# Edits to a minibinder against nuclear transport factor 2

The target was nuclear transport factor 2 from Leptospira vanthielii.

Target sequence: MKIPKIAETLIQASNERDVEMYLSCFTQNAIYADIGEKETVVGKKAIEKNFREMKYEVHTEPTHIEETSDKITMKVKATGNFKGSPLHFEYQIKLQSGLIQDLKIDLI

Starting binder sequence: NELEEKIEELRERIRELLDALDEDTVDELAEPVAKAYAYMNNYSDNEDDQKVTIEQLEELIEILESALERQQ

A model of the two together, with the target as the first chain:
């Protein structure tokens, strides 16, 4: 499966819990939204806080990807120590100059 | 659907405004932005919910446009 580099980096950084690599994926004023948790945060400072506060061991792997010039829709399988594992999510990614300006995560 | 098209139009306008604002201003306004996006991300097929979402997005745009005018 072919995965855009930005999406690959995002998943790798998340799985390795690499804060700097994770934040490098986003524009400074990016918006991150987790629909299931009803949480929306704006800007790298808030995204960093949200990332560091993850309580679960989670491994995420892509299962499907669709790409246009500035939008990526990626389905992932998340496996970990949370109730209901594994879960499947859809990432909707909007890009600005090759970086993530909008990331929306919805349970599917 | 006309309401969904309007919502996307407003989303794109908000993105333009956020890109034009400096980091400190965006950090200061992060809560209003997050609230408006919560409506947009949690709406249903219901036209009343979509209309409320549109009102929230339009209100945010006024806030962002005012902030941009003060910056320039």
């Amino acid at each position: 499966m072919k995965i855009p580099k930005i999406a690959e980096t995002l998943i790798q950084a998340s799985n390795e819990r690499d804060v700097e690599m994770y934040l490098s994926c986003f524009t400074q004023n990016a918006i991150y939204a987790d629909i299931g948790e009803k949480e929306t945060v704006v800007g790298k400072k808030a995204i960093e806080k949200n990332f560091r506060e993850m309580k679960y061991e989670v491994h995420t792997e892509p299962t499907h990807i669709e790409e246009t010039s500035d939008k990526i829709t990626m389905k992932v399988k998340a496996t970990g120590n949370f109730k209901g594992s594994p879960l499947h999510f859809e990432y909707q990614i909007k890009l600005q100059s090759g970086l993530i300006q909008d990331l929306k995560i919805d349970l599917i | 659907n006309e309401l969904e098209e309007k919502i996307e139009e407003l989303r794109e306008r908000i993105r333009e405004l956020l890109d034009a604002l400096d980091e400190d201003t965006v950090d200061e306004l992060a809560e209003p932005v997050a609230k408006a996006y919560a409506y947009m991300n949690n709406y249903s097929d219901n036209e009343d919910d979509q209309k409320v979402t549109i009102e929230q997005l339009e209100e945010l745009i006024e806030i962002l446009e005012s902030a941009l005018e003060r910056q320039q």

Nothing was measured, and all structures and effects on binding described here were computed.

## Trial 1

The first edit was N to L at position 41, in the binder's second helix, where the asparagine lay against target I35. On this prediction, the edit would make binding weaker. The variant had no reliable placement on the target, suggesting that a hydrophobic neighbour was not enough to make leucine suitable here.

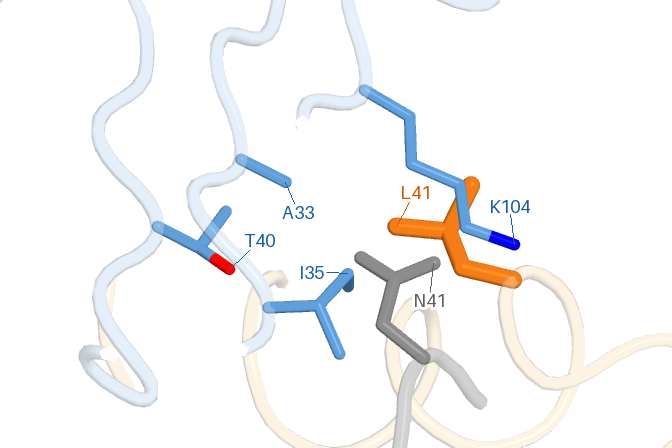
N to L at position 41 near target A33, I35, T40 and K104, with the old side chain gray, the new one orange and target residues blue. These views use one predicted model apiece and draw its polar contacts as dashes; a bond that most other predictions lack is treated as absent in the text.

## Trial 2

Binder A30, in helix 2, grazed target V42 and was changed to L. In the model, this rendered the binder much less sticky toward the target. No dependable binding arrangement emerged, possibly because leucine needed more room than the site offered.

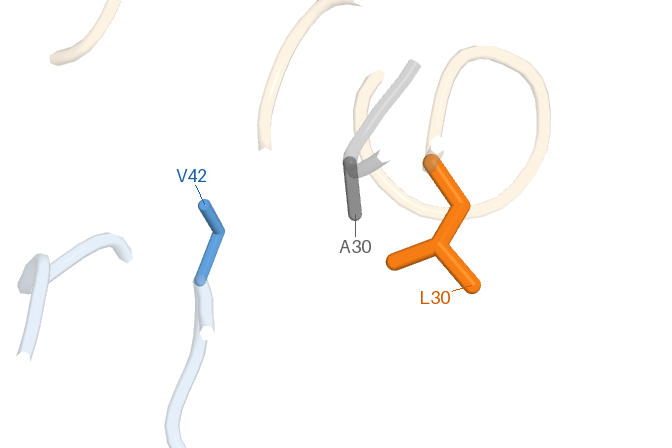
A to L at position 30 beside target V42, with the variant overlaid on the earlier design's pose.

## Trial 3

The edit was Q to R at position 50, in helix 3, where the glutamine made no lasting target contact. Should it be made, recognition of the target was expected to continue essentially unaltered. The arginine also stayed clear of the target, which probably explained the tolerance. Binder R15 gained a hydrogen bond to the backbone of target N29 and moved away from target K94.

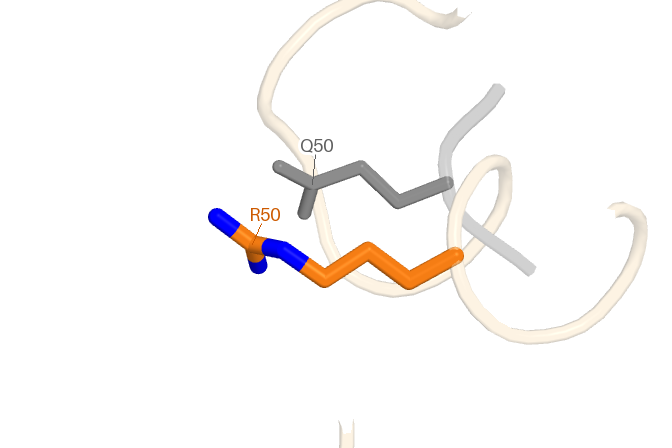
Q to R at position 50, with no target residue near enough to be drawn.

## Trial 4

Binder Y37, in helix 2, rested on target I31 and was changed to H. The variant's predicted affinity decreased sharply. Its position on the target became uncertain, perhaps because the smaller, more polar ring covered the isoleucine poorly.

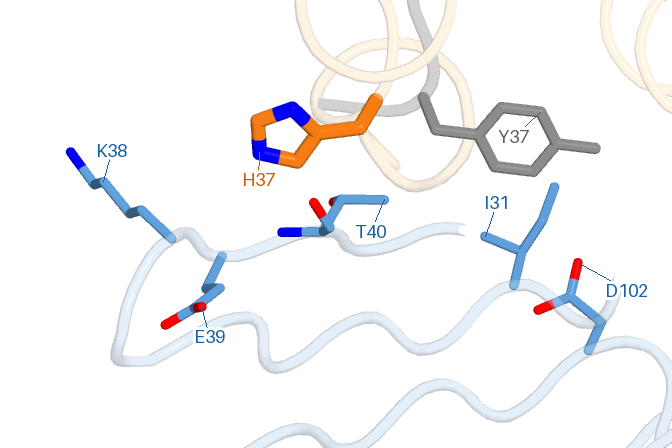
Y to H at position 37, overlaid on the earlier design's pose, with target I31, K38, E39, T40 and D102.

## Trial 5

The edit was R to E at position 15, in helix 1. The arginine leaned on target Q101 and hydrogen-bonded to it, but sat near the like charge of target K94. Modelled in complex, the variant was seemingly about equal as a binder.

E15 formed a salt bridge with K94 but lay against the negative target D102, so one repulsion may have replaced another. Binder E8 paired with target K71, binder R11 approached that same lysine, and binder L18 met target I31.

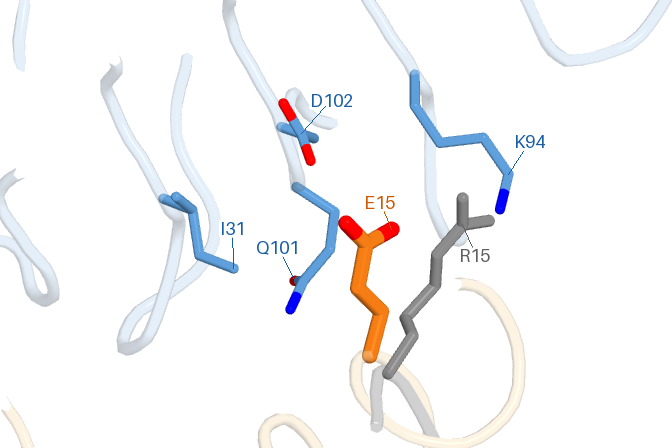
R to E at position 15, with target I31, K94, Q101 and D102.

## Trial 6

Next came Y to S at position 37, replacing the ring that lay on target I31. The edit made predicted binding far weaker. No convincing complex was obtained, consistent with serine being too short and polar to cover this hydrophobic surface.

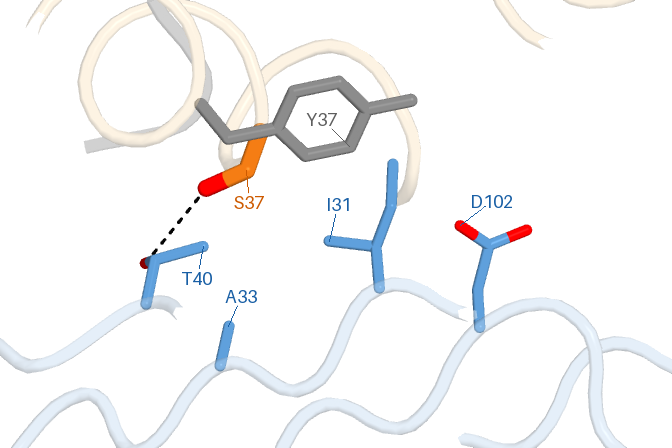
Y to S at position 37, with target I31, A33, T40 and D102.

## Trial 7

Binder R15, bonded to target Q101 and close to target K94, was changed to K. On this prediction, binding would be much weaker. The binder had no well-defined docking position. Lysine may have retained the repulsion from K94 without reproducing arginine's contacts with Q101.

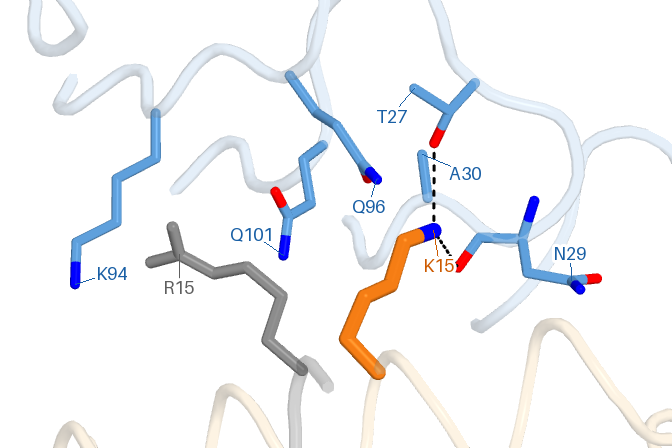
R to K at position 15, with target T27, N29, A30, K94, Q96 and Q101.

## Trial 8

The edit was R to L at position 15, again replacing the arginine next to target Q101 and K94. In the model, it rendered the binder stickier toward the target, and the variant became the current lead.

L15 nestled against target I31, Q101 and D102. Between a positive K94 and a negative D102, an uncharged side chain probably avoided both repulsions while adding hydrophobic contact. Binder E8 and R11 came near target K71 and binder L18 met I31, but these shifts had also accompanied glutamate without a net gain.

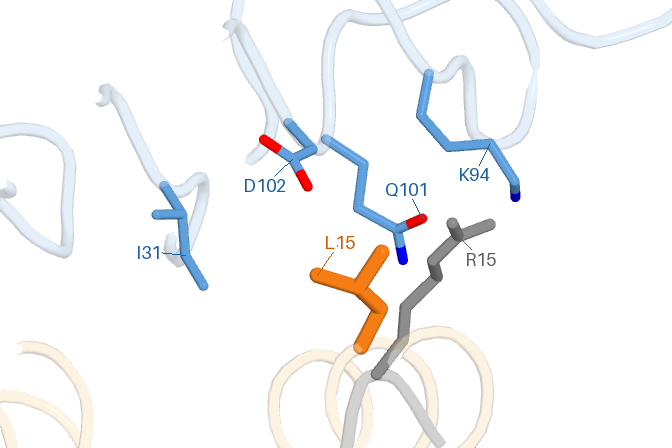
R to L at position 15, with target I31, K94, Q101 and D102.

## Trial 9

In the current lead, binder Y37 lay on target I31 and hydrogen-bonded to target D102. Should the edit Y to E at position 37 be made, recognition was expected to deteriorate severely. The variant found no trustworthy placement. Glutamate removed the ring and its hydroxyl donor, and would probably have been repelled by D102.

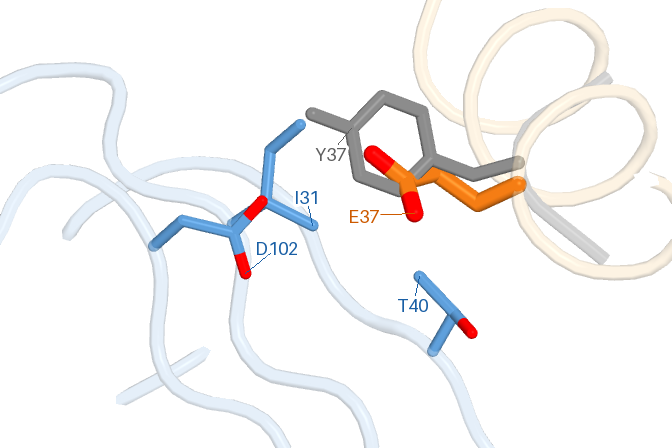
Y to E at position 37, with target I31, T40 and D102.

## Trial 10

N to L at position 41 was tried again, now alongside L15, with the asparagine still against target I35. The variant's computed affinity decreased greatly. L41 touched I35 and also target K104, so added contact did not mean better predicted binding. The contacts left the loss unexplained, although a polar amide may have suited the lysine's surroundings better.

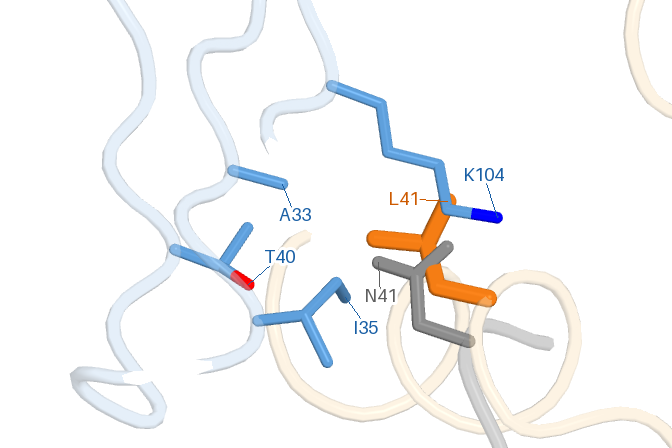
N to L at position 41, with target A33, I35, T40 and K104.

## Trial 11

The edit was Y to N at position 43, a binder loop residue without persistent target contact. Modelled in complex, the variant was seemingly no different as a binder. N43 likewise made no stable contact, suggesting that the position contributed little. Binder L15 lost its contact with target D102 at no evident cost.

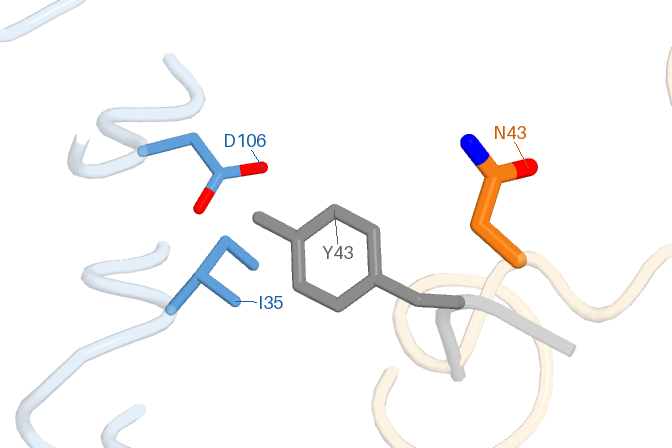
Y to N at position 43, with target I35 and D106.

## Trial 12

Binder N42, in helix 2, had no consistent target contact and was changed to Q. The edit made predicted binding stronger and was carried forward with L15 in the current lead. Q42 just brushed target K38, which hardly accounted for the gain. Glutamine's greater preference for helices may have helped.

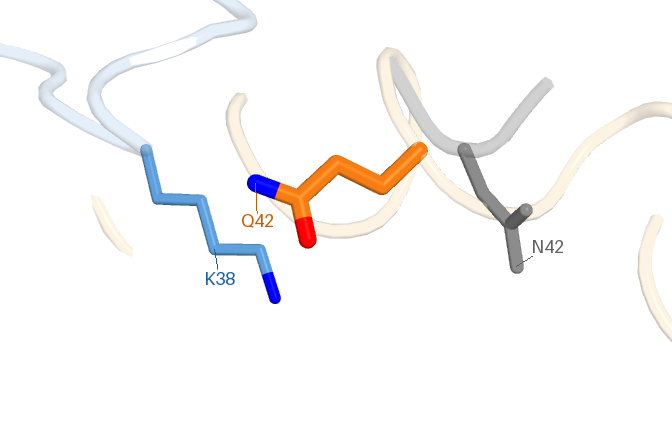
N to Q at position 42, with target K38.

## Trial 13

The edit was Y to V at position 37, where the tyrosine lay against target I31 and D102 and hydrogen-bonded to the latter. On this prediction, binding would be weaker.

V37 kept contact with I31 and touched target T40, but no longer reached D102. Binder E8 lost its salt bridge to target K71, and binder R11 also moved away from that lysine. Hydrophobic contact apparently replaced only part of what tyrosine supplied.

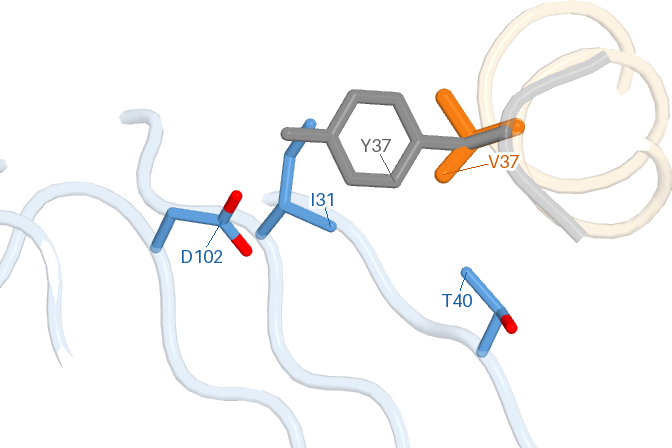
Y to V at position 37, with target I31, T40 and D102.

## Trial 14

Binder A30, in slight contact with target V42, was changed to T. In the model, this rendered the binder less sticky toward the target. T30 skimmed target T40 and V42, and binder V26 gained contact with V42, but binder Y37 no longer lay against target D102. As with leucine, extra bulk may have disturbed the seating of helix 2.

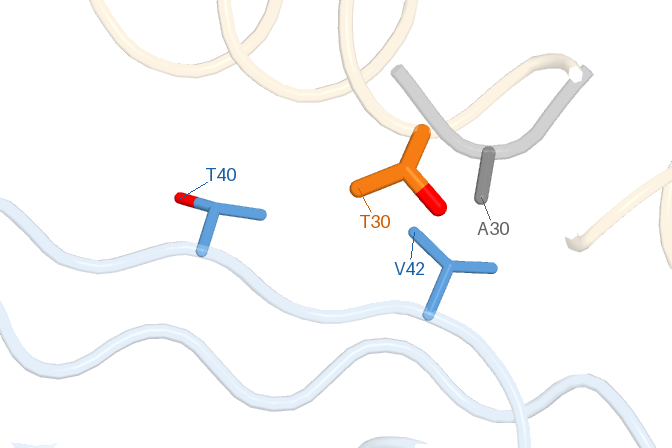
A to T at position 30, with target T40 and V42.

## Trial 15

The edit was A to F at position 34, where the helix 2 alanine sat against target T40. Should it be made, recognition was expected to deteriorate markedly. The model could not place the variant with confidence. A phenyl ring probably did not fit where a methyl group already met the target's strand.

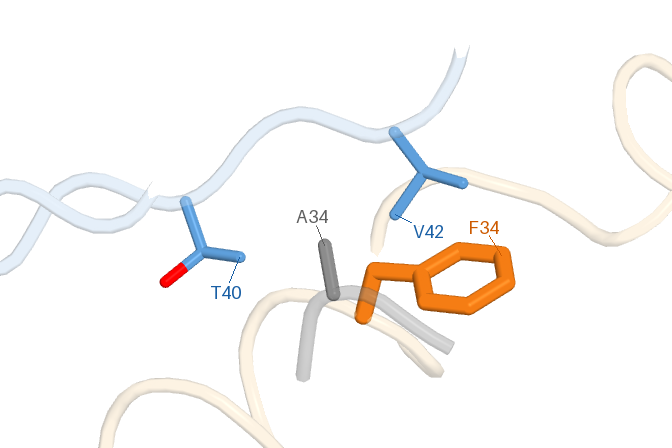
A to F at position 34, with target T40 and V42.

## Trial 16

Binder L18, in helix 1, touched target I31 and hydrogen-bonded through its backbone to target N29. It was changed to M. The variant's predicted affinity increased, and it became the current lead, retaining L15 and Q42.

M18 kept both interactions, while binder A30 settled onto target V42 and binder L15 lost contact with I31. The flexible, unbranched methionine may have allowed a closer fit, although the contacts did not establish this.

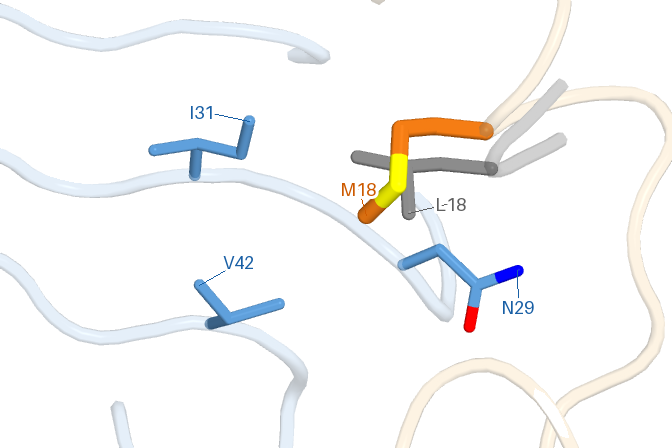
L to M at position 18, with target N29, I31 and V42.

## Trial 17

The edit was A to Q at position 38, in helix 2, where the alanine only lightly met target T40. Modelled in complex, the variant was seemingly neither a stronger nor a weaker binder. Q38 hydrogen-bonded to the backbone of target K38. That bond may have merely replaced bonds to water, and the edit was not kept.

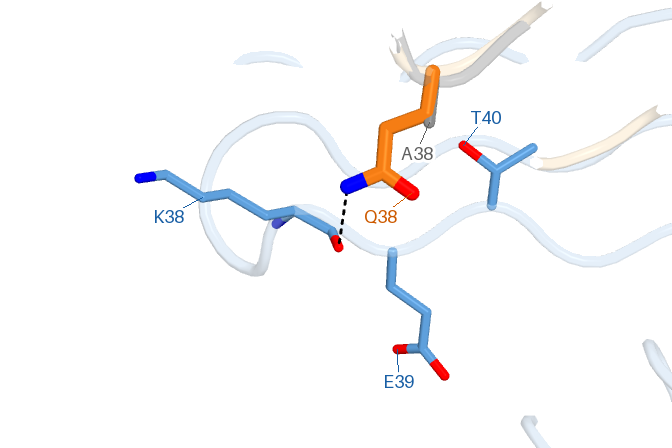
A to Q at position 38, with target K38, E39 and T40.

## Trial 18

Binder A34, resting on target T40, was changed to Y. The edit made computed binding much weaker. As with phenylalanine, no credible arrangement was found, suggesting that the ring was too large with or without a hydroxyl.

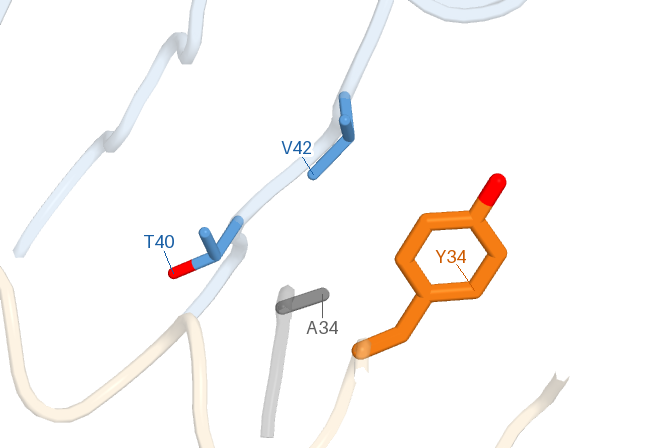
A to Y at position 34, overlaid on the earlier design's pose, with target T40 and V42.

## Trial 19

The edit was N to D at position 41, replacing the amide beside target I35. On this prediction, binding would be far weaker. D41 still touched I35, and binder R11 moved away from target K71, neither of which explained the loss. A charge may have been costly beside the isoleucine, and both aspartate and leucine lacked asparagine's side-chain hydrogen-bond donor.

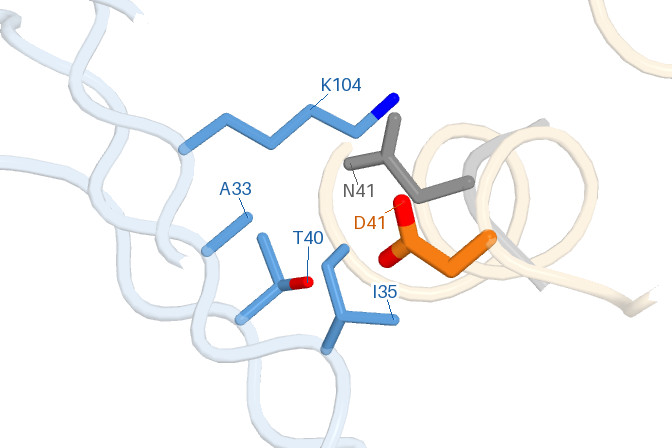
N to D at position 41, with target A33, I35, T40 and K104.

## Final design and preferences of the target

The best design came from trial 16 and carried R to L at position 15, L to M at position 18 and N to Q at position 42. It was predicted to bind far better than the starting design, with a confidently modelled interface.

Final binder sequence: NELEEKIEELRERILELMDALDEDTVDELAEPVAKAYAYMNQYSDNEDDQKVTIEQLEELIEILESALERQQ

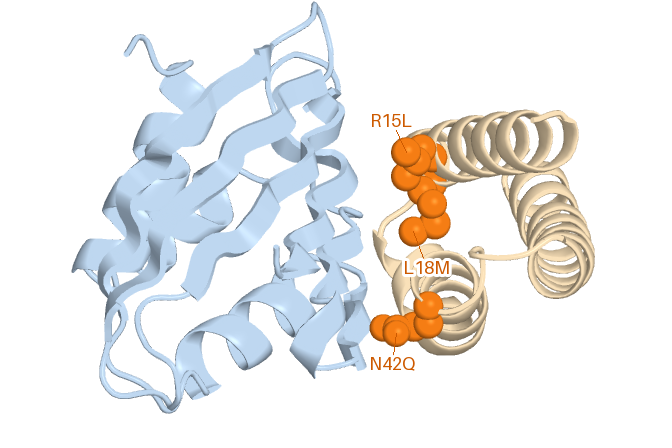
The whole final complex, with the target pale blue, the binder pale orange and side chains that differ from the start as orange spheres.

In helix 1, the predictions favored uncharged, hydrophobic side chains at binder position 15, where leucine lay against target Q101 and D102, and position 18, where methionine covered target I31. Salt bridges from binder E8 to target K71 and from binder R11 to target D102 accompanied these contacts, and binder M18, L21, E23 and V26 engaged the target loop at Q28 and N29. Of these accompanying residues, E8, R11, L21, E23 and V26 were never varied.

In helix 2, the predictions favored tyrosine at position 37, able both to cover target I31 and to hydrogen-bond to D102, and small alanines at positions 30 and 34, facing target V42 and T40. Neutral amides were preferred further along, with asparagine at 41 beside target I35 and glutamine at 42. The single edits at binder positions 38, 43 and 50 made little difference. The predictions argued against added bulk at 30 or 34, a charge at 15, leucine or aspartate at 41, and every tested replacement of Y37.